Side-chain replacements in a minibinder against a fungal BolA-like protein

The target is a BolA-like protein from fungi, with the sequence: MSLNYLHSTESIIRQKLTKALSPSILEIYNDSYLHKYHAPMKNNTNLESHFRIIIVSDAFKGHGQVARHKIVYNLLKEELENGIHALQLYTKTCEEA

The starting minibinder has the sequence: GPKYKGNPDLFFILEFLNPGLSKEEREESIEEFLDLLERIFWAHGLEPTDRPPLPNPPPLSEMIAALEKHMIEKYGLKVEAIVQ

Folding the sequences together gives this model.
Amino acid sequence: MSLNYLHSTESIIRQKLTKALSPSILEIYNDSYLHKYHAPMKNNTNLESHFRIIIVSDAFKGHGQVARHKIVYNLLKEELENGIHALQLYTKTCEEA
Amino acid sequence: GPKYKGNPDLFFILEFLNPGLSKEEREESIEEFLDLLERIFWAHGLEPTDRPPLPNPPPLSEMIAALEKHMIEKYGLKVEAIVQ
Repeated sequence: MSLNYLHSTESIIRQKLTKALSPSILEIYNDSYLHKYHAPMKNNTNLESHFRIIIVSDAFKGHGQVARHKIVYNLLKEELENGIHALQLYTKTCEEA
Repeated sequence: GPKYKGNPDLFFILEFLNPGLSKEEREESIEEFLDLLERIFWAHGLEPTDRPPLPNPPPLSEMIAALEKHMIEKYGLKVEAIVQ
């Protein structure tokens, strides 16, 4: 039996990004409550729909901003398909931070 | 300080408005968005690349707005790309 059902979306994101990018800084904010009354979705009970993620990692060296976003998107494909409606993503190298 | 010293250069917000898209179509839409956004950035010299930027590209904001419109029309994917 997979243990994935025992973890929140935030914890899955943290695990994946930590393993793949070895970030020196990783901040994950669930902003779902800030946006829920803007949506015409009175039946939407997804409390993990909007995330703001800040990643500082030297894995981003040599990559422009769109390339860095591609890297992160590819790591989080499943989460973006299964529940996340909005992702704000900030990427920097350690030198840029 | 423990926080970033500068503003981020790029972030985006995605919202899927079309409930009829398959998982594969949703993946395809995001991949197309990022590929096209990367081409816009190359045209303006905003990505490291061997390719020179275009000599007189349309304004960046117009290209991004056109991309955002394209994504809504083709996929029902609402995107907002914020460049700072």

All structures and binding effects described here are computed rather than measured.

The first design makes two replacements in the starting binder, the initial reference: L to W at position 34 and E to W at position 38. In the binder's first helix, L34 rests against target K70 and Y73, while E38 touches target V66 and forms a salt bridge with K70. With both tryptophans in place, the target is predicted to be engaged far worse than by the reference. No reliable binding geometry emerges, perhaps because two bulky rings cannot fit against the target's helix.

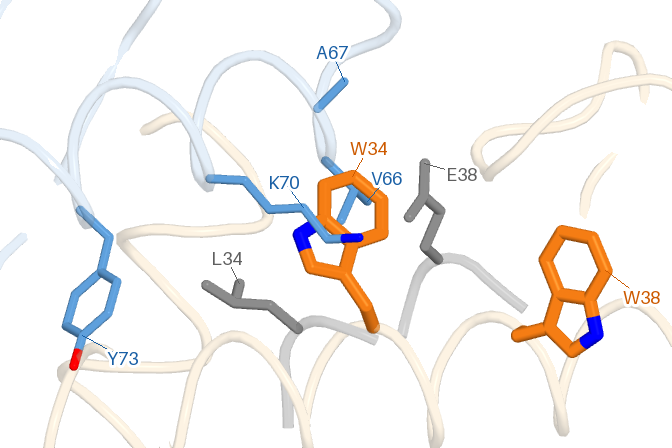
L to W at 34 and E to W at 38, overlaid on the reference pose, with old side chains gray, new ones orange and target V66, A67, K70 and Y73 blue. In every panel, a dashed line is a polar contact in that particular model; the description keeps to bonds found in a majority of the models.

The next design changes F to L at position 12 and I to T at position 13, in the binder's first strand. F12 contacts target H69, and I13 target A86 and Q88. This variant is predicted to bind far more tightly and becomes the reference. L12 keeps H69, T13 keeps Q88, and new backbone hydrogen bonds join binder L12 to target L89 and binder L14 to target L87. The smaller side chains may let the two strands pair more closely, though neither can be credited alone.

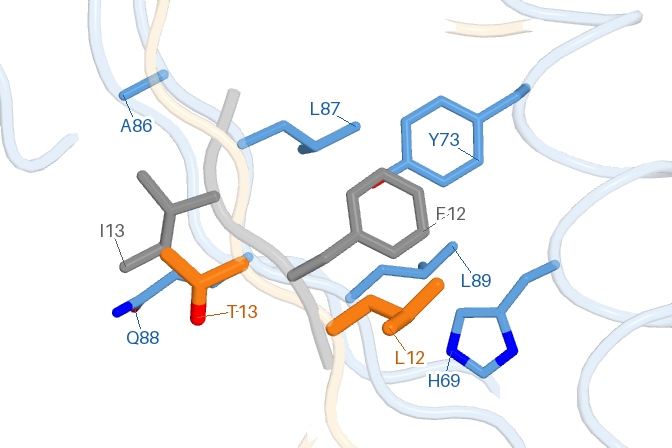
F to L at 12 and I to T at 13, with target H69, Y73 and A86 to L89.

E to D at position 27 is then combined with E to Y at position 47. Helix residue E27 forms a salt bridge with target K77, and loop residue E47 hydrogen-bonds to the target backbone at V66 and A67. The design is likely on par with the reference, which stays. D27 touches K77 without the bridge, and Y47 only grazes target G64 and A67, suggesting that both polar interactions are dispensable.

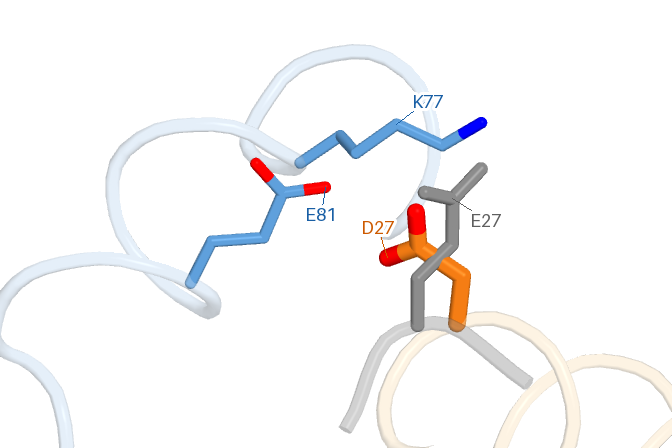
E to D at 27, with target K77 and E81.

Another design takes G to L at position 1, which has no lasting target contact, and F to N at position 11, where the ring lies against target Y90. The prediction is essentially no change from the reference, and neither replacement is kept. L1 remains unengaged, while N11 touches Y90 and hydrogen-bonds to target Q88, possibly compensating for the missing ring.

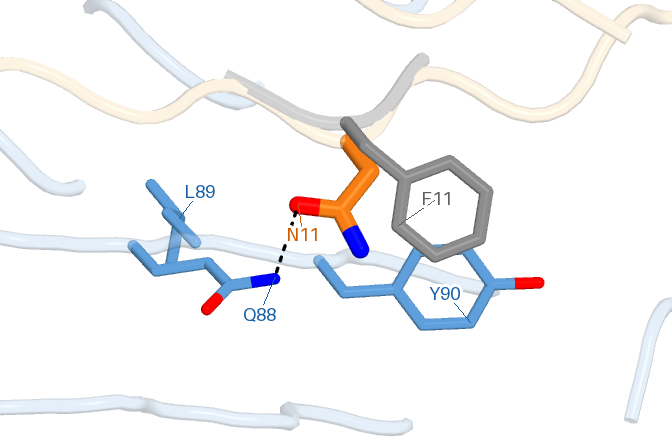
F to N at 11, with target Q88, L89 and Y90.

E to V at position 15 comes with I to E at position 30. Strand residue E15 hydrogen-bonds to target H85 and touches A86, and helix residue I30 meets target Y73 and L80. The modelled interaction suffers. V15 retains the packing but loses the hydrogen bond, while E30 trades hydrophobic contact for a negative charge near target E81. Either change could be responsible.

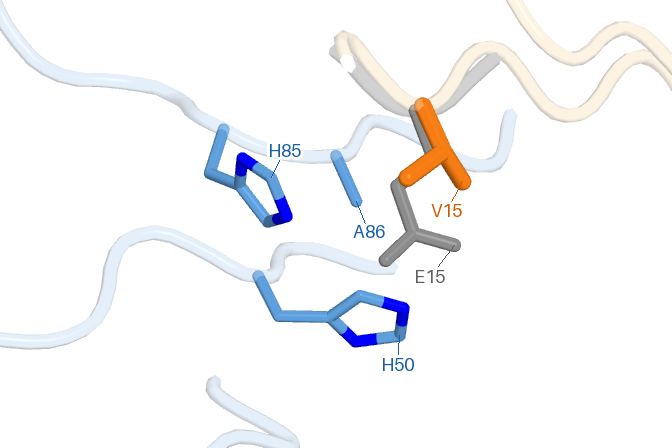
E to V at 15, with target H50, H85 and A86.

Next come P to N at position 8 and L to H at position 12. The P8 backbone hydrogen-bonds to target Q65, while L12 touches target H69 and pairs with L89. With these replacements, predicted engagement is worse than for the reference. N8 scarcely reaches Q65, whereas H12 preserves the pairing and hydrogen-bonds to target H69 and Y73. Those bonds may not repay the cost of burying a polar ring, or the loop may need proline's rigidity.

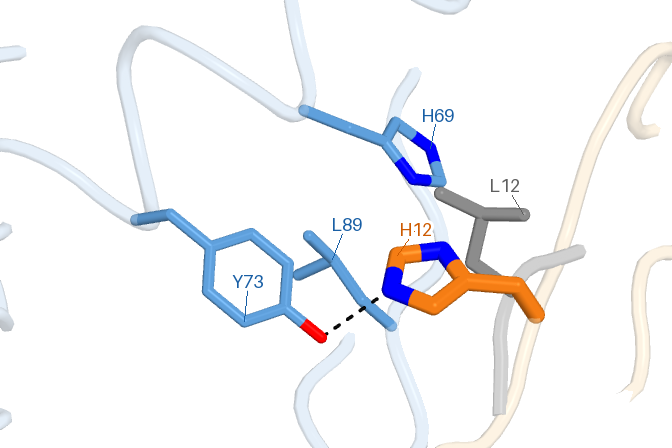
L to H at 12, with target H69, Y73 and L89.

L to H at position 14 is paired with E to D at position 47. L14 leans on target Y73 and pairs with L87, while E47 sits against target G64 and V66. This variant is expected to bind far more loosely. The binder shifts, H14 keeps its backbone bond but leaves Y73, and binder residues 7 to 9 lose contacts. D47 still bonds to the target backbone, so the loss of packing at position 14 seems the likelier cause.

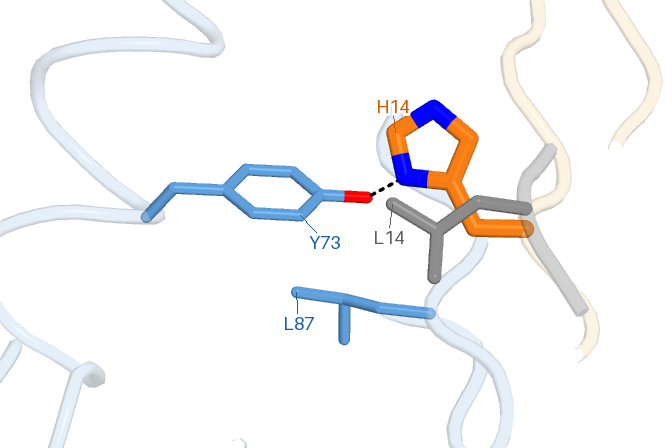
L to H at 14, with target Y73 and L87.

Two loop replacements follow, N to S at position 7 and E to N at position 47. Both original residues hydrogen-bond to the target backbone, N7 at Q65 and E47 at V66 and A67. The design is predicted to bind about as well as the reference and is not carried forward. Neither new residue holds a steady contact, which suggests that these loop bonds contribute little.

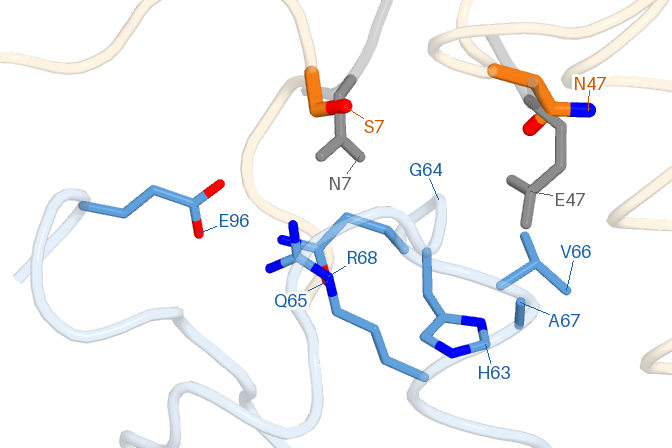
N to S at 7 and E to N at 47, with target H63 to R68 and E96.

T to I at position 13 restores the starting residue, alongside E to H at position 15. T13 touches target Q88, and E15 target H85 and A86. The computed result is a regression from the reference. I13 still meets Q88, but H15 retains only A86. Losing the hydrogen bond to H85, as valine also does, is a plausible cause, although isoleucine may share the blame.

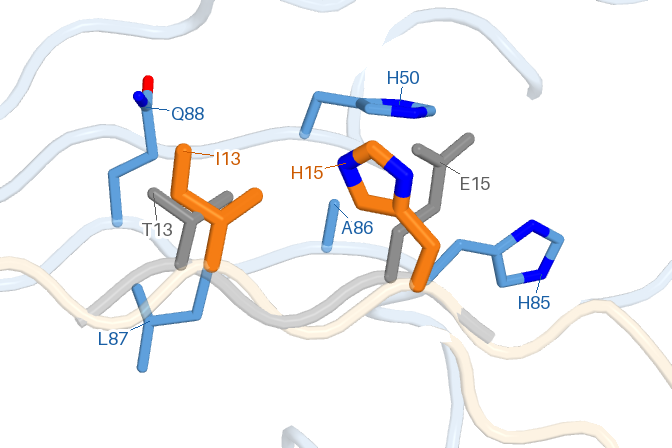
T to I at 13 and E to H at 15, with target H50 and H85 to Q88.

The following design has L to V at position 10 and I to L at position 30. Strand residue L10 lies among target Q65, V66 and H69, and I30 against target Y73 and L80. The predicted interaction weakens. V10 gains a backbone hydrogen bond to H69 but packs only against Q65, and L30 loses L80. Hydrophobic character alone appears insufficient, with reach or shape mattering at one or both sites.

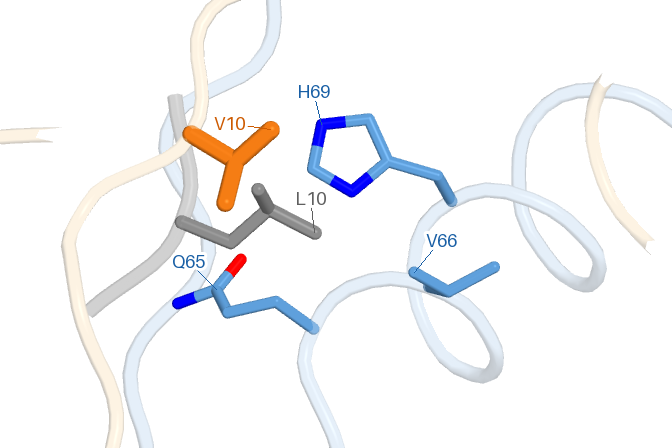
L to V at 10, with target Q65, V66 and H69.

In the binder's first helix, K to H at position 23 accompanies L to Y at position 37. K23 touches target E81 and hydrogen-bonds to N82, and L37 contacts target V66. With this pair in place, the target is modelled as far less well engaged. Both new residues keep their partners, so the contacts offer little explanation, although tyrosine may be too bulky beside V66.

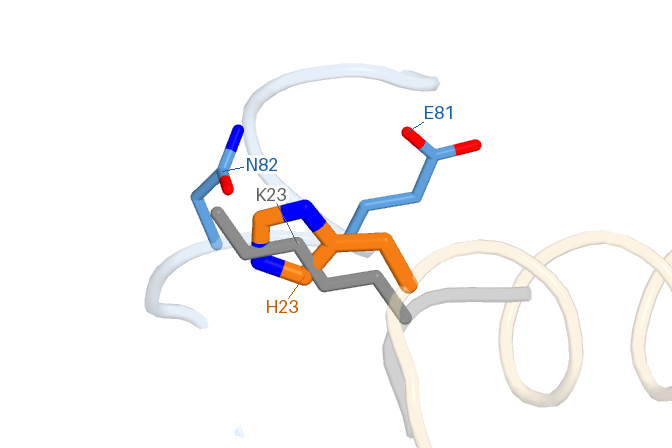
K to H at 23, with target E81 and N82.

L to E at position 14 is tested with L to I at position 17. L14 rests on target Y73, while loop residue L17 only brushes target H85. The variant is predicted to bind more loosely. I17 remains peripheral, and E14 keeps its backbone pairing, but both it and binder L34 lose Y73. A carboxylate probably suits this hydrophobic patch poorly.

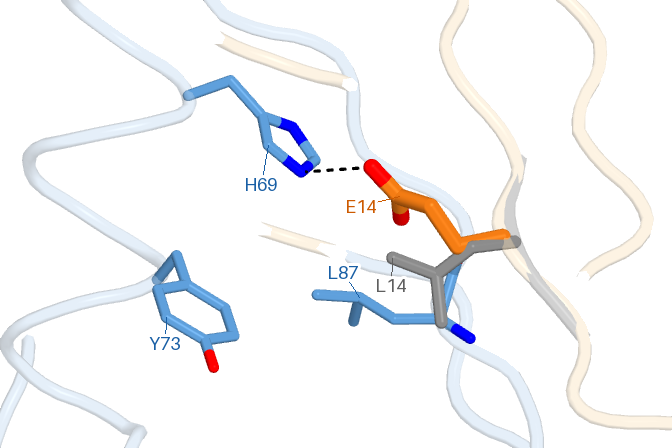
L to E at 14, with target H69, Y73 and L87.

Within the binder's strand, F to I at position 11 joins L to V at position 14. F11 contacts target Y90, and L14 target Y73. The design is predicted to be a better binder and becomes the reference. I11 packs against both Q88 and Y90 of the target, while V14 keeps Y73 and the backbone bond to target L87. Both are beta-branched residues, which favor strand geometry and may steady the pairing, but their effects are not separated.

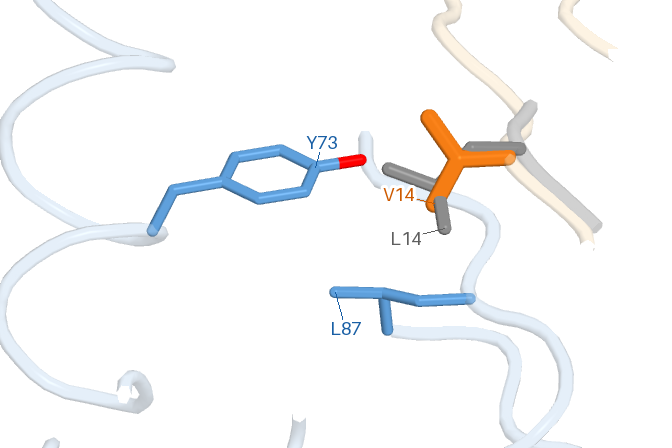
L to V at 14, with target Y73 and L87.

I to H at position 11 and L to H at position 12 replace residues that touch target Q88 and Y90, and target H69, respectively. The prediction is a large regression from the reference. H11 keeps only Y90, H12 hydrogen-bonds to H69, and binder T13 loses its hydrogen bond to Q88. Histidine at position 12 again accompanies a decline, consistent with a nonpolar preference there, though H11 may add to it.

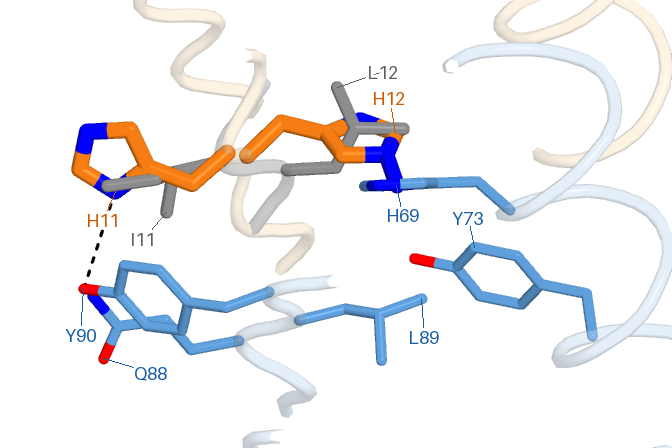
I to H at 11 and L to H at 12, with target H69, Y73 and Q88 to Y90.

V to T at position 14 is combined with E to V at position 47. V14 touches target Y73, and E47 bonds to the target backbone from Q65 to A67. The computed interaction is essentially unaffected, and the reference stays. V47 disengages, while T14 keeps Y73 and adds a hydrogen bond to it. Threonine shares valine's shape, which may explain why its polarity is tolerated.

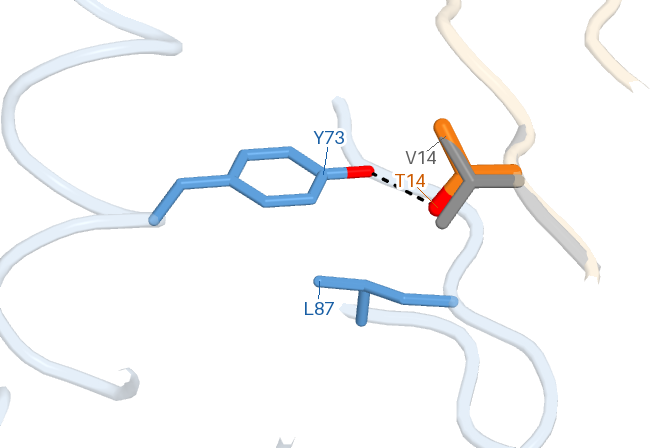
V to T at 14, with target Y73 and L87.

V to Y at position 14 and I to V at position 30 alter two residues that both contact target Y73. With these in place, the target is predicted to be engaged less well. V30 keeps Y73, but Y14 lies against target L87 instead, and binder T13 loses target Q88. The large ring may fit poorly and disturb the adjoining strand.

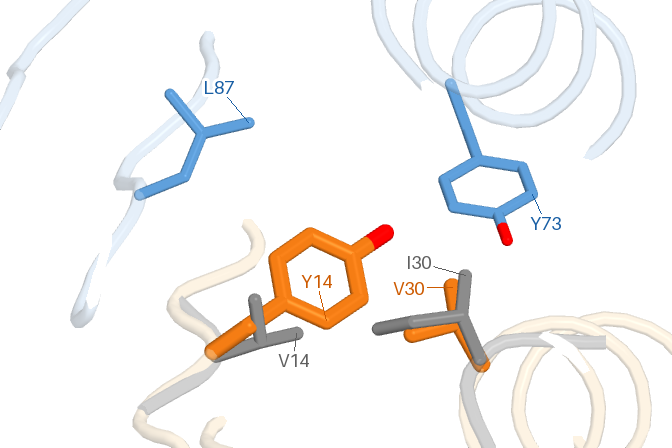
V to Y at 14 and I to V at 30, with target Y73 and L87.

K to F at position 23 comes with E to V at position 47. K23 hydrogen-bonds to target N82, and E47 to the target backbone around V66. The variant is expected to bind much like the reference and is not retained. F23 rests against target E81 and V47 has no stable partner, so neither set of hydrogen bonds appears essential.

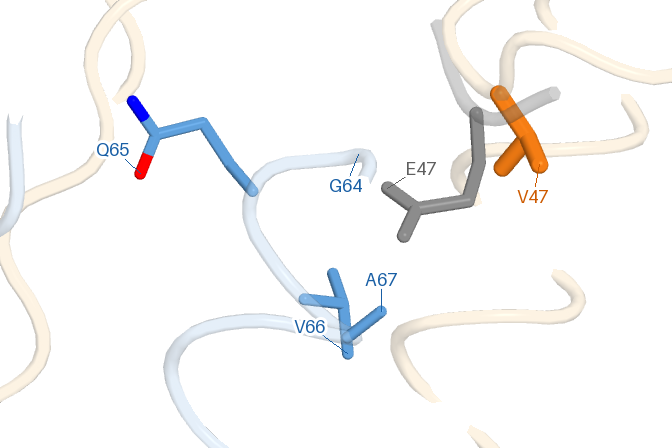
E to V at 47, with target G64 to A67.

I to S at position 11 is paired with F to G at position 16. I11 covers target Q88 and Y90, while F16 packs against and hydrogen-bonds to target H85. The modelled outcome is a steep decline. S11 touches Y90 and bonds to Q88, G16 retains only backbone pairing, and binder T13 and E15 lose their hydrogen bonds to the target. Since polar asparagine is tolerated at position 11, glycine's flexibility and lost packing may matter more.

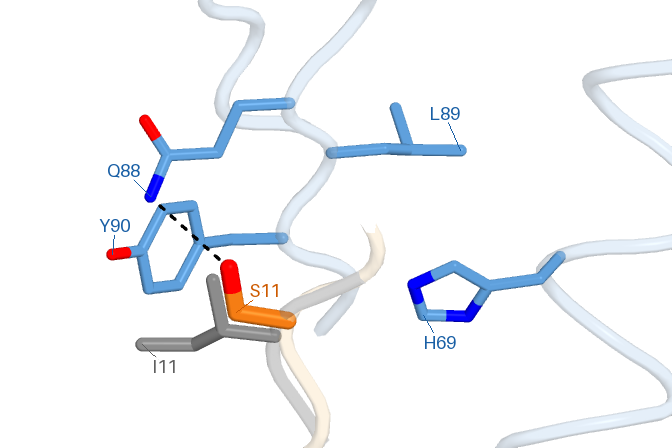
I to S at 11, with target H69 and Q88 to Y90.

I to L at position 11 accompanies D to Q at position 35. I11 contacts target Q88 and Y90, and helix residue D35 forms a salt bridge with target K70. Predicted binding is on par with the reference, which stays. L11 keeps both partners, while Q35 makes no lasting contact. The bridge may be expendable because binder E38 also pairs with K70.

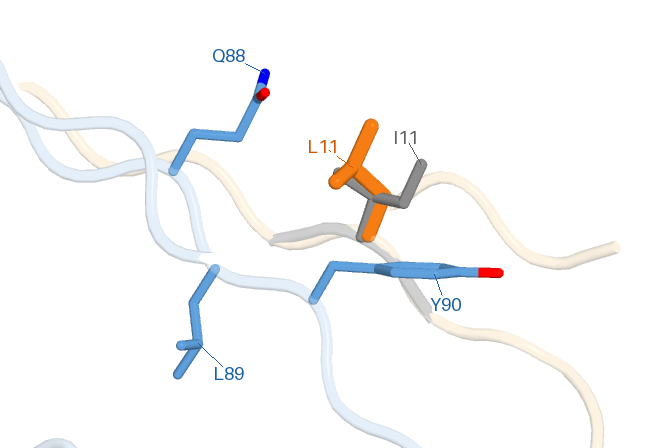
I to L at 11, with target Q88, L89 and Y90.

The best design overall carries F to I at position 11, F to L at position 12, I to T at position 13 and L to V at position 14. It is predicted to bind far better than the start, through a confidently modelled interface.

Its sequence is: GPKYKGNPDLILTVEFLNPGLSKEEREESIEEFLDLLERIFWAHGLEPTDRPPLPNPPPLSEMIAALEKHMIEKYGLKVEAIVQ

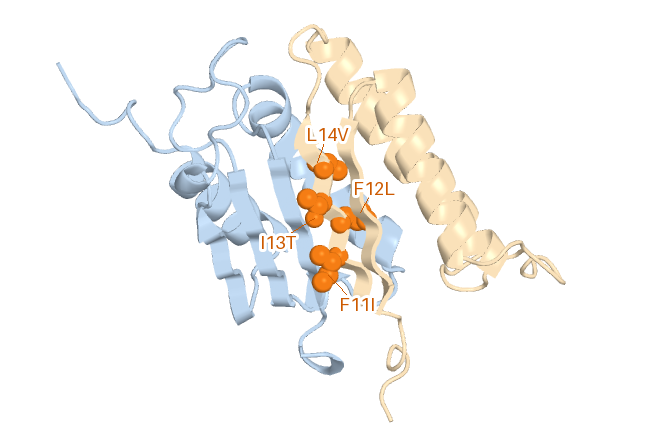
The final complex, with the target pale blue, the binder pale orange and side chains that differ from the start as orange spheres.

The predictions favor a binder strand that pairs with target H85, L87 and L89 through positions 16, 14 and 12. The preferred side chains are isoleucine or leucine at 11 over target Q88 and Y90, leucine at 12 against target H69, threonine at 13 beside Q88, and compact valine or threonine at 14 against target Y73. On either side, they favor keeping binder L10 near target V66, and binder E15 and F16 at target H85.

The binder's helix is best left with I30, L34, L37 and E38 facing target V66, K70 and Y73, whereas binder positions 7, 23, 27, 35 and 47 tolerate losing their polar contacts. Because the replacements come in pairs, individual preferences remain inferences. The predictions nonetheless argue against large aromatics at 34, 37 and 38, a negative charge at 30, histidine at 12, glycine at 16, and any side chain at 14 that gives up contact with target Y73.